# Reading an antibody interface on a rhodanese domain

An arginine projects from a helix of the target, a rhodanese domain-containing protein from Neopterygii, and meets both chains of the starting antibody Fv.

Target sequence: MASTDNVITYDELKALLQKSSSLVIDVRNKEEVEKGAIPGTIHIPVHTVEAELNLDPAAFQAKYGVRKPALDAPDLIFHCQMGRRGGDATTKARGLGFQNARNYAGGYKEWSEKEGK

Starting design: VH: QVQLVQSGAEVKKPGASVKVSCKASGYTFTSYDMNWMRQAPGQGLEWMGWILTESGSATYADKFQGRVTFTLDTSISTAYMELSRLRSDDTAVYYCARADALDGDELDYWGQGTLVTVSS VL: DVVMTQSPLSLPVTLGQPASISCRSSQSLASSTGKSFLHWYLQKPGQSPQLLIYLISKRASGVPDRFSGSGSGTDFTLKISRVEAEDVGVYYCMQPGIFSDTFGQGTKLEIK

Predicted starting complex, target first:
């Protein structure tokens, strides 16, 4: 079954966070992000992510402080706490044409455990 | 104090639809996703799918794709499962259960079950 | 697709004796899906299922310490150190996933 080809691992995410061209989007709710977040991510709650990815590039840049990813961007990553909301966001992004969108399925739970937090 | 209360038993004819409700209380409804399972008489648990309560996005087991619809009414903390084109082998007890997405997606609280009987 | 296989499917046990239930996955839970967790549920006669063990080895609230879970990779075990009459029922393992939850077939524990 091929649905897991859009999932990345902790080690892959850690490498991607070193790249200035990557965009990692935390789709958890505000309360979760306030308790801790992966450094270098931007926050777009899962219920708004489809609308926010439809913003014009200038509007996206103004709101989030980063360039809106191109449809073929190779390093567009979504994550949540445990993987399900990140998977939902990845599916929605691919439906909008972000053909390389991927899910860090380990989520903040795995990240925080491996980072010793 | 967490409680999931399901609608009452239903008797349906083949070809009909059934809609089972699951009303949550004692917690913030949109903080936990809702799963649906069924159990035919004398059989094991069968997962039907879930609905992400924060987004309203549903995922369905392949077996039920095209026949089942999950919906929410967040104003009354209620999830719904509708199964259409019923057959006799859809006779089962249907359960809702919430998933703790903060810990491990374990199904920590279950509804009491709703018996749906499909008979001609 | 992950398949969860329980063994045995029927487990008659003498009161006060230990019991052990195996759950095996068709794929390693630690690597390919981004999740590596397993939960156990008990369905007592005439009741809804209830959470028993989560995250492989953690007991749910109110579960006595005679219940323990262990395992890694594809092999997981639920143990009851001394079976009591209230332990009768069907035990299910379940793997949560990104796109599905997968239950084992169930193990019916009975007092013989």
């Amino acid at each position: 079954m091929a649905s897991t080809d859009n999932v990345i691992t902790y080690d892959e995410l850690k490498a991607l966070l070193q790249k200035s061209s990557s965009l990692v989007i935390d789709v958890r709710n505000k309360e979760e992000v306030e308790k801790g977040a992966i450094p270098g991510t931007i926050h777009i709650p899962v219920h708004t992510v489809e609308a926010e990815l439809n913003l014009d590039p200038a509007a996206f840049q103004a709101k989030y402080g980063v360039r809106k990813p191109a449809l073929d961007a190779p390093d567009l990553i979504f994550h949540c706490q445990m993987g399900r909301r990140g998977g939902d966001a990845t599916t929605k992004a691919r439906g909008l044409g972000f053909q390389n969108a991927r899910n860090y399925a380990g989520g903040y739970k795995e990240w925080s455990e491996k980072e010793g937090k | 104090q967490v409680q999931l209360v399901q609608s009452g038993a239903e008797v349906k004819k083949p070809g009909a639809s059934v809609k089972v409700s699951c009303k949550a209380s004692g917690y913030t409804f949109t903080s936990y996703d809702m799963n649906w399972m069924r159990q035919a008489p004398g059989q094991g648990l069968e997962w039907m799918g879930w609905i992400l309560t924060e987004s309203g996005s549903a995922t369905y087991a392949d077996k039920f794709q095209g026949r089942v619809t999950f919906t929410l009414d967040t104003s009354i903390s209620t999830a719904y499962m509708e199964l259409s084109r019923l057959r006799s082998d859809d006779t089962a007890v249907y359960y809702c259960a919430r998933a703790d997405a903060l810990d491990g997606d374990e199904l920590d609280y279950w509804g009491q079950g709703t018996l749906v009987t499909v008979s001609s | 697709d992950v398949v969860m296989t329980q063994s045995p499917l029927s487990l008659p046990v003498t009161l006060g004796q230990p019991a052990s239930i195996s759950c095996r996955s068709s794929q390693s839970l630690a690597s390919s899906t981004g999740k590596s967790f397993l939960h156990w549920y008990l369905q007592k006669p005439g009741q809804s299922p209830q959470l028993l063990i989560y995250l492989i080895s953690k007991r749910a609230s109110g579960v006595p310490d005679r219940f323990s879970g262990s395992g890694s990779g594809t092999d997981f075990t639920l143990k009851i150190s001394r079976v009591e009459a209230e332990d009768v029922g069907v035990y299910y393992c379940m793997q949560p996933g990104i796109f599905s939850d997968t239950f084992g077939q169930g193990t019916k524990l009975e007092i013989k």

All structures and mutation outcomes here come from computational prediction rather than measurement. Binder residues are marked HC (heavy chain) or LC (light chain) and numbered sequentially along each chain; unmarked residues, such as that arginine, R84, belong to the target.

## Mutant 1

Were the binder to carry A to I at HC position 101, how would it fare against the starting design?

Likely on par, so the start remains the running best. In CDR-H3, alanine only grazes target Q81 and M82, while the larger isoleucine rests against R85 without an evident benefit.

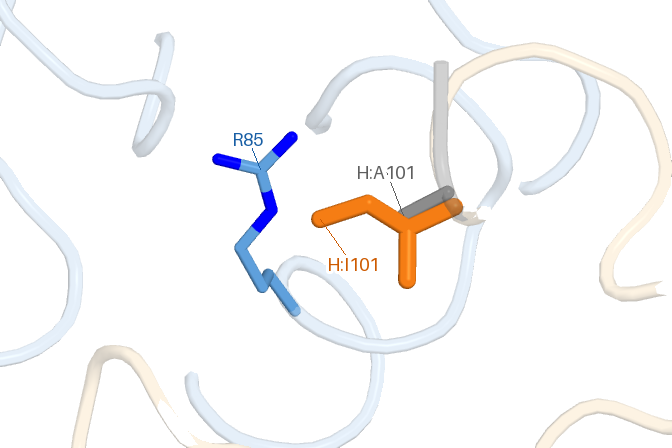
A to I at HC position 101 beside R85, with the old side chain gray, the new one orange and target residues blue. Only one of the repeated predictions is pictured each time, with dashes for its possible hydrogen bonds; the discussion ignores those that don't recur across predictions.

## Mutant 2

Is G to E at HC position 104 a help, a hindrance, or neither?

A major predicted hindrance, and it is dropped. This CDR-H3 glycine lightly brushes target M82, and the mutant cannot be placed reliably. The loop may need glycine's flexibility or lack room for glutamate.

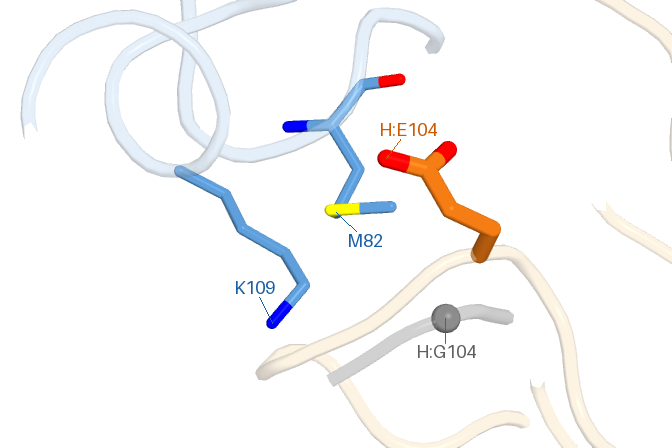
G to E at HC position 104, overlaid on the earlier design's pose near target M82 and K109.

## Mutant 3

What consequence does D to Y at HC position 105 have for binding?

Predicted binding becomes stronger, making this the running best. The CDR-H3 aspartate lies against target R84 and forms a salt bridge with it. Tyrosine instead packs against M82 and R84 and hydrogen-bonds to the backbone of M82, G83 and R84. Its broad ring and hydroxyl plausibly outweigh the lost charge pair. Elsewhere, LC K35 trades contact with M82 for a salt bridge to E113.

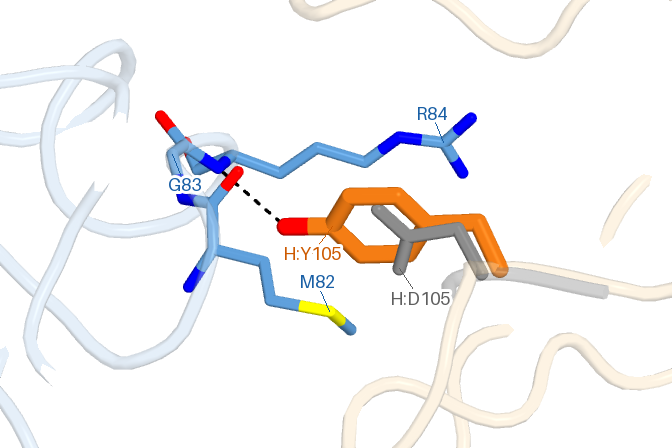
D to Y at HC position 105, with target M82, G83 and R84.

## Mutant 4

In what direction, if any, would L to D at HC position 52 move binding?

Sharply downward, by prediction, so leucine stays. From CDR-H2 it nestles against target R84 and D88, whereas the mutant has no dependable bound arrangement. Aspartate probably removes useful nonpolar surface while bringing a like charge toward D88.

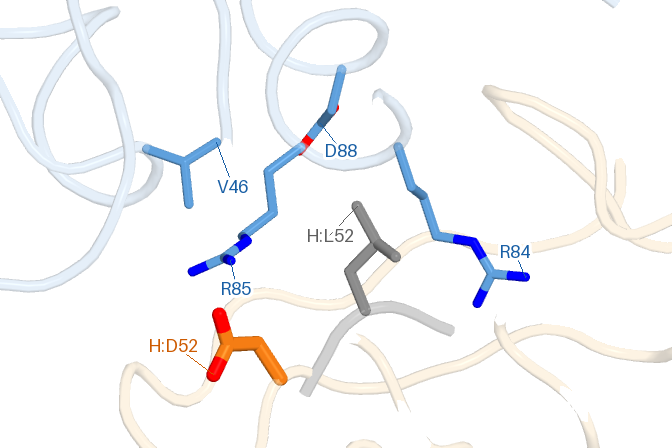
L to D at HC position 52, with target V46, R84, R85 and D88.

## Mutant 5

Were the binder to carry G to N at LC position 97, how would it compare with the running best?

Likely better, and the mutation is kept. Either residue hydrogen-bonds to target R84 through its own backbone in CDR-L3, so that bond does not explain the gain. The mutant adds packing of LC I98 against R84 and HC L102 against E32, which suggests an indirect effect on how the loops sit.

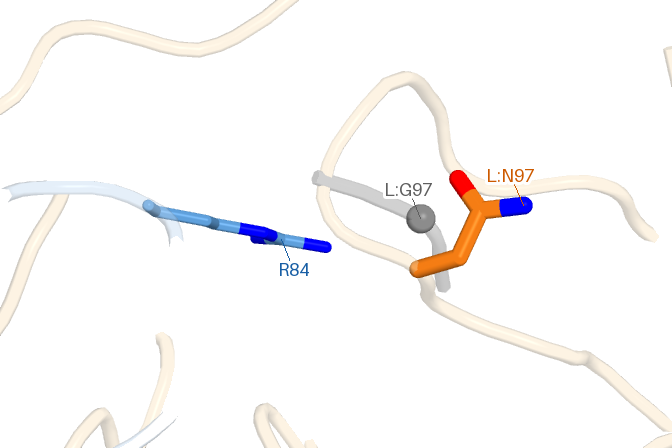
G to N at LC position 97, with target R84.

## Mutant 6

What is the verdict on S to Y at HC position 57: help, hindrance, or neither?

A large hindrance in the prediction, so serine stays. This CDR-H2 serine hydrogen-bonds to target D88 and K92, while tyrosine merely leans on D88. HC L52 gains contact with R85, but HC L102 loses E32, HC D103 loses K109 and LC F37 loses M82. The bulky ring may shift the whole binder.

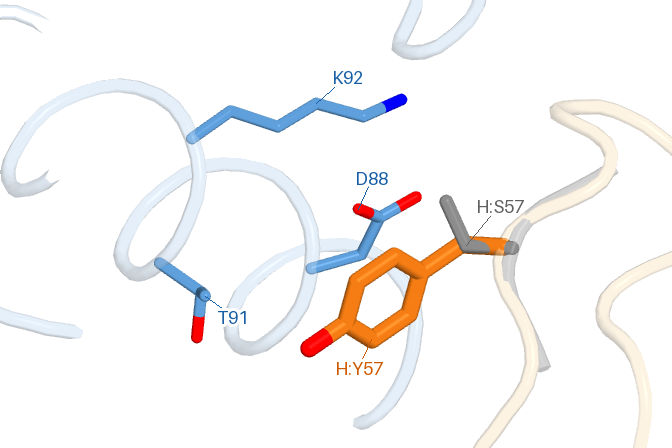
S to Y at HC position 57, with target D88, T91 and K92.

## Mutant 7

What does I to M at LC position 98 do to binding?

Modelled binding becomes weaker, and the running best stands. Isoleucine in CDR-L3 fits against target G83, R84 and A105; methionine touches V7 instead. Both are hydrophobic, so the compact, branched shape seems to matter.

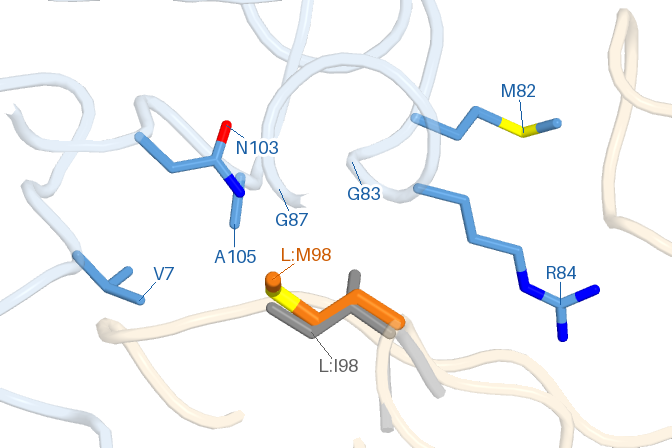
I to M at LC position 98, with target residues including V7, G83, R84 and A105.

## Mutant 8

Which way, if any, would L to D at HC position 52 move binding with LC N97 now present?

Steeply downward again in the prediction, and it is discarded. Replacing the leucine that covers target R84 and D88 once more leaves no trustworthy pose. The LC mutation apparently cannot compensate.

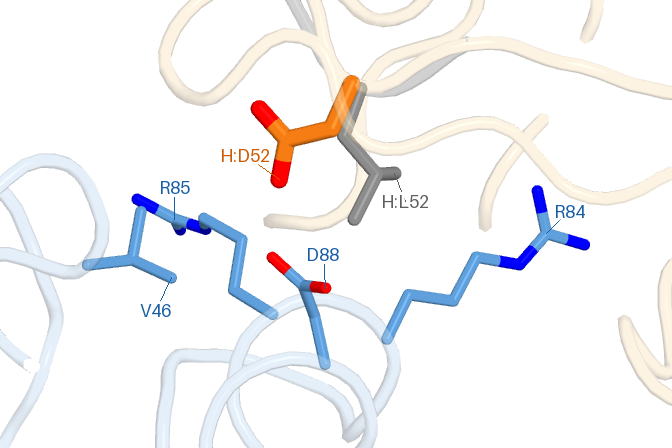
L to D at HC position 52, overlaid on the earlier design's pose near target V46, R84, R85 and D88.

## Mutant 9

How would a binder carrying N to E at LC position 97 fare against the running best?

Likely far worse, so asparagine remains. Its backbone bonds to target R84, while the glutamate mutant cannot be positioned with confidence. An acid near arginine sounds attractive, but this longer, charged side chain may crowd the site or repel LC D101, which already pairs with R84.

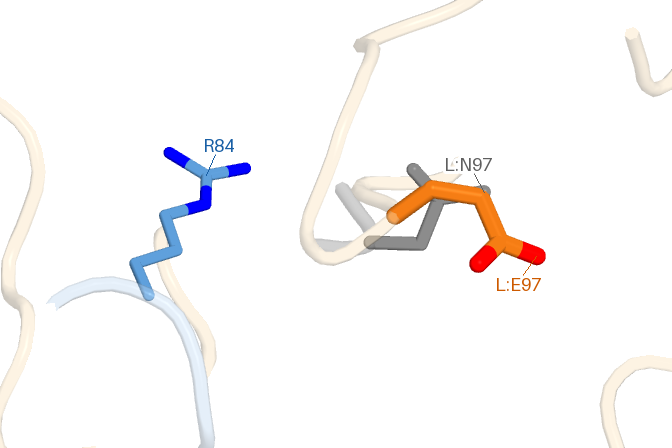
N to E at LC position 97, with target R84.

## Mutant 10

Together, do G to I at LC position 34 and F to Y at LC position 99 help, hinder, or do neither?

They are predicted to help, and both join the running best. In CDR-L1, isoleucine reaches target V7 where glycine has no stable contact. In CDR-L3, phenylalanine lies against S3 and T4; tyrosine keeps the T4 contact and hydrogen-bonds to the S3 backbone. HC L52 also gains packing against R85. A better fit to the target's N-terminal stretch may explain the result, though neither mutation can be credited alone.

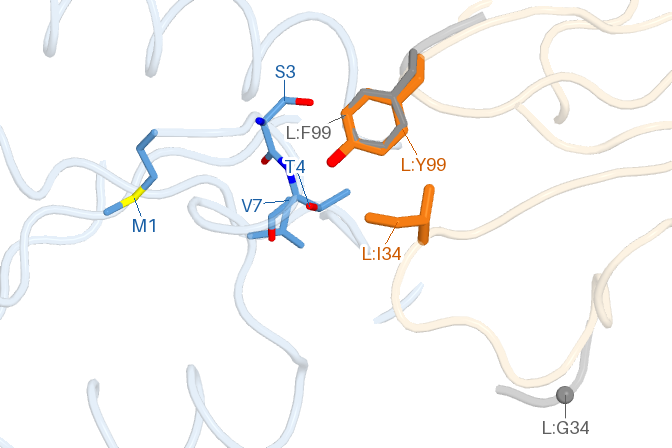
G to I at LC position 34 and F to Y at LC position 99, with target M1, S3, T4 and V7.

## Mutant 11

What effect does E to Q at HC position 54 have on binding?

Essentially none is predicted, so glutamate stays. In CDR-H2 it forms a salt bridge with target R85 but sits near the similarly charged E32. Glutamine packs against R85 and hydrogen-bonds to it, while LC K35 loses its bridge to E113. Lost attraction and relieved repulsion may roughly cancel.

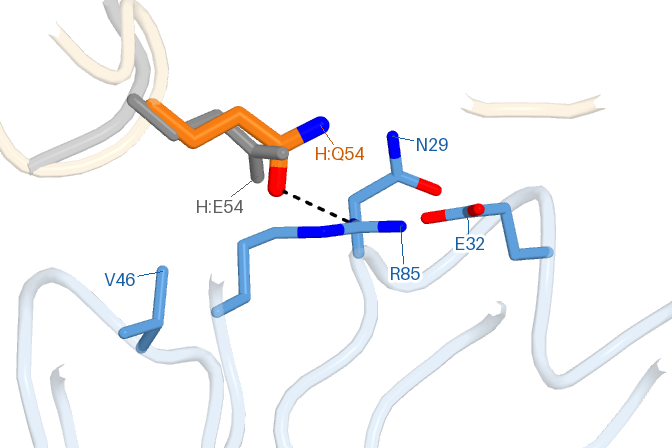
E to Q at HC position 54, with target N29, E32, V46 and R85.

## Mutant 12

In what direction, if any, would W to Q at HC position 50 shift binding?

Far downward, as computed, and tryptophan is retained. Its ring in CDR-H2 lies against target R84, which glutamine scarcely reaches. LC I98 also loses R84, and LC K35 its bridge to E113. A wide aromatic face probably helps hold the arginine in place.

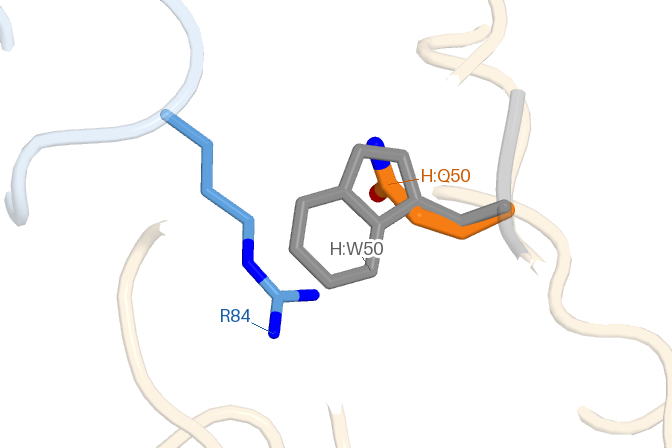
W to Q at HC position 50, with target R84.

## Mutant 13

Were the current running best to carry A to I at HC position 101, how would it fare?

Likely better, and the mutation is carried forward. As in mutant 1, faint contact with target Q81 and M82 gives way to packing against R85. This time the HC L102 backbone also bonds to Q81 and LC I34 reaches T4, although the salt bridges from HC D103 to K109 and LC K35 to E113 disappear. Isoleucine's value seems to depend on the mutations accepted in between.

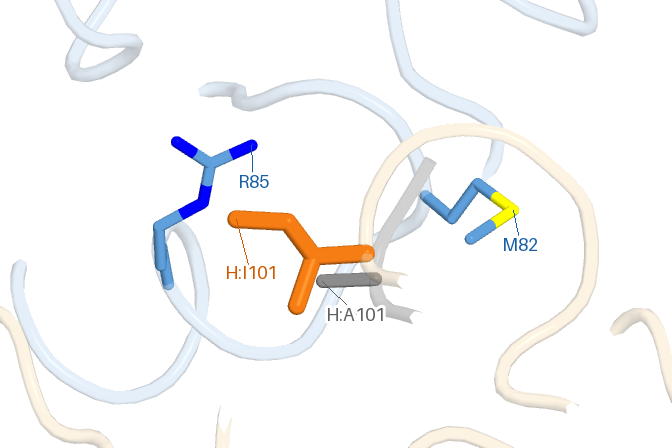
A to I at HC position 101, with target M82 and R85.

## Mutant 14

Would D to I at LC position 101 be a help, a hindrance, or neither?

A severe hindrance is expected, so aspartate stays. It forms a salt bridge from CDR-L3 to target R84, which isoleucine hardly contacts. With tyrosine at HC position 105, this mutation probably leaves the enclosed arginine without a countercharge from the binder.

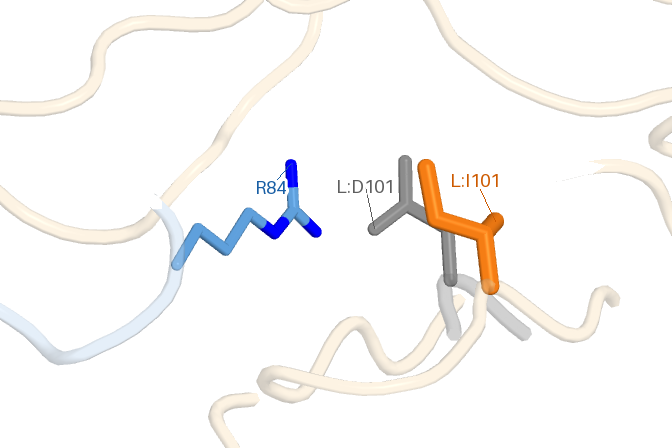
D to I at LC position 101, with target R84.

## Mutant 15

What consequence do L to A at HC position 102 and Y to F at LC position 99 have together?

Predicted binding becomes weaker, and neither is kept. The CDR-H3 leucine contacts target E32 and bonds to Q81 through its backbone; alanine only skims Q81, M82 and K109. In CDR-L3, phenylalanine packs against A2, S3 and T4 but loses tyrosine's bond to the S3 backbone. Either loss, or both, could be responsible.

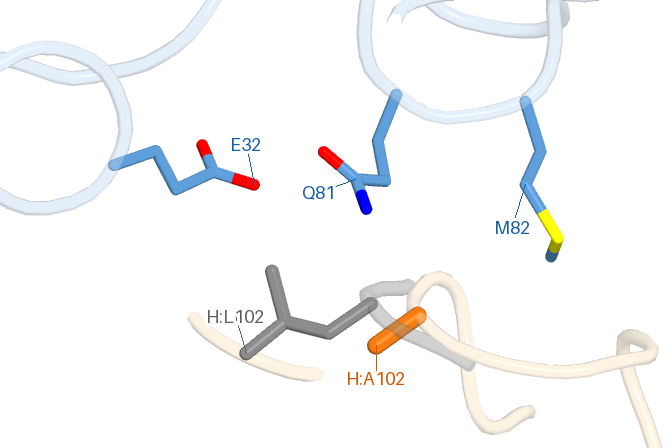
L to A at HC position 102, with target E32, Q81 and M82.

## The overall best and what this target wants

Mutant 13 is the overall best, predicted to be far better than the start, with a confidently modelled interface. Its new residues are HC I101, HC Y105, LC I34, LC N97 and LC Y99.

Final design: VH: QVQLVQSGAEVKKPGASVKVSCKASGYTFTSYDMNWMRQAPGQGLEWMGWILTESGSATYADKFQGRVTFTLDTSISTAYMELSRLRSDDTAVYYCARADILDGYELDYWGQGTLVTVSS VL: DVVMTQSPLSLPVTLGQPASISCRSSQSLASSTIKSFLHWYLQKPGQSPQLLIYLISKRASGVPDRFSGSGSGTDFTLKISRVEAEDVGVYYCMQPNIYSDTFGQGTKLEIK

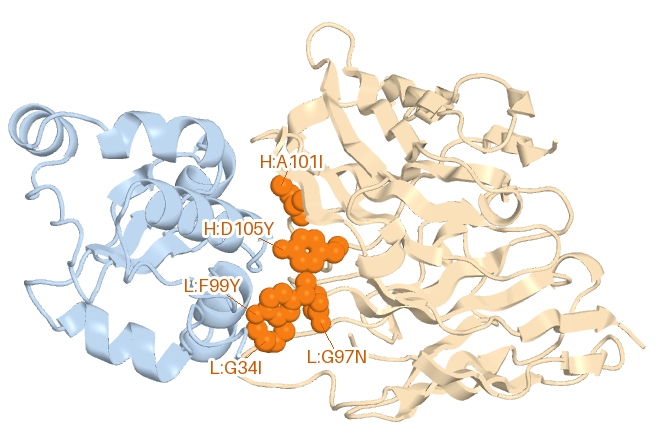
The whole final complex, with the target pale blue, the binder pale orange and side chains that differ from the start as orange spheres.

Above all, the predictions favor surrounding target R84 with aromatic rings at HC 50 and HC 105, branched hydrophobic side chains at HC 52 and LC 98, aspartate at LC 101, and asparagine at LC 97, which bonds through its backbone. Beside this core, they favor a small hydrogen-bonding residue at HC 57 for D88 and K92 and, in the later context, isoleucine at HC 101 against R85. Support for LC I34, LC Y99 and HC L102 comes only from paired mutations, while HC 54 accepts glutamate or glutamine.

The predictions disfavor the acids tried at HC 52, HC 104 and LC 97, a bulky ring at HC 57, methionine at LC 98, and removal of either the HC W50 ring or the LC D101 charge. Despite the site's arginines, they favor close packing and a well-placed countercharge over additional negative charge.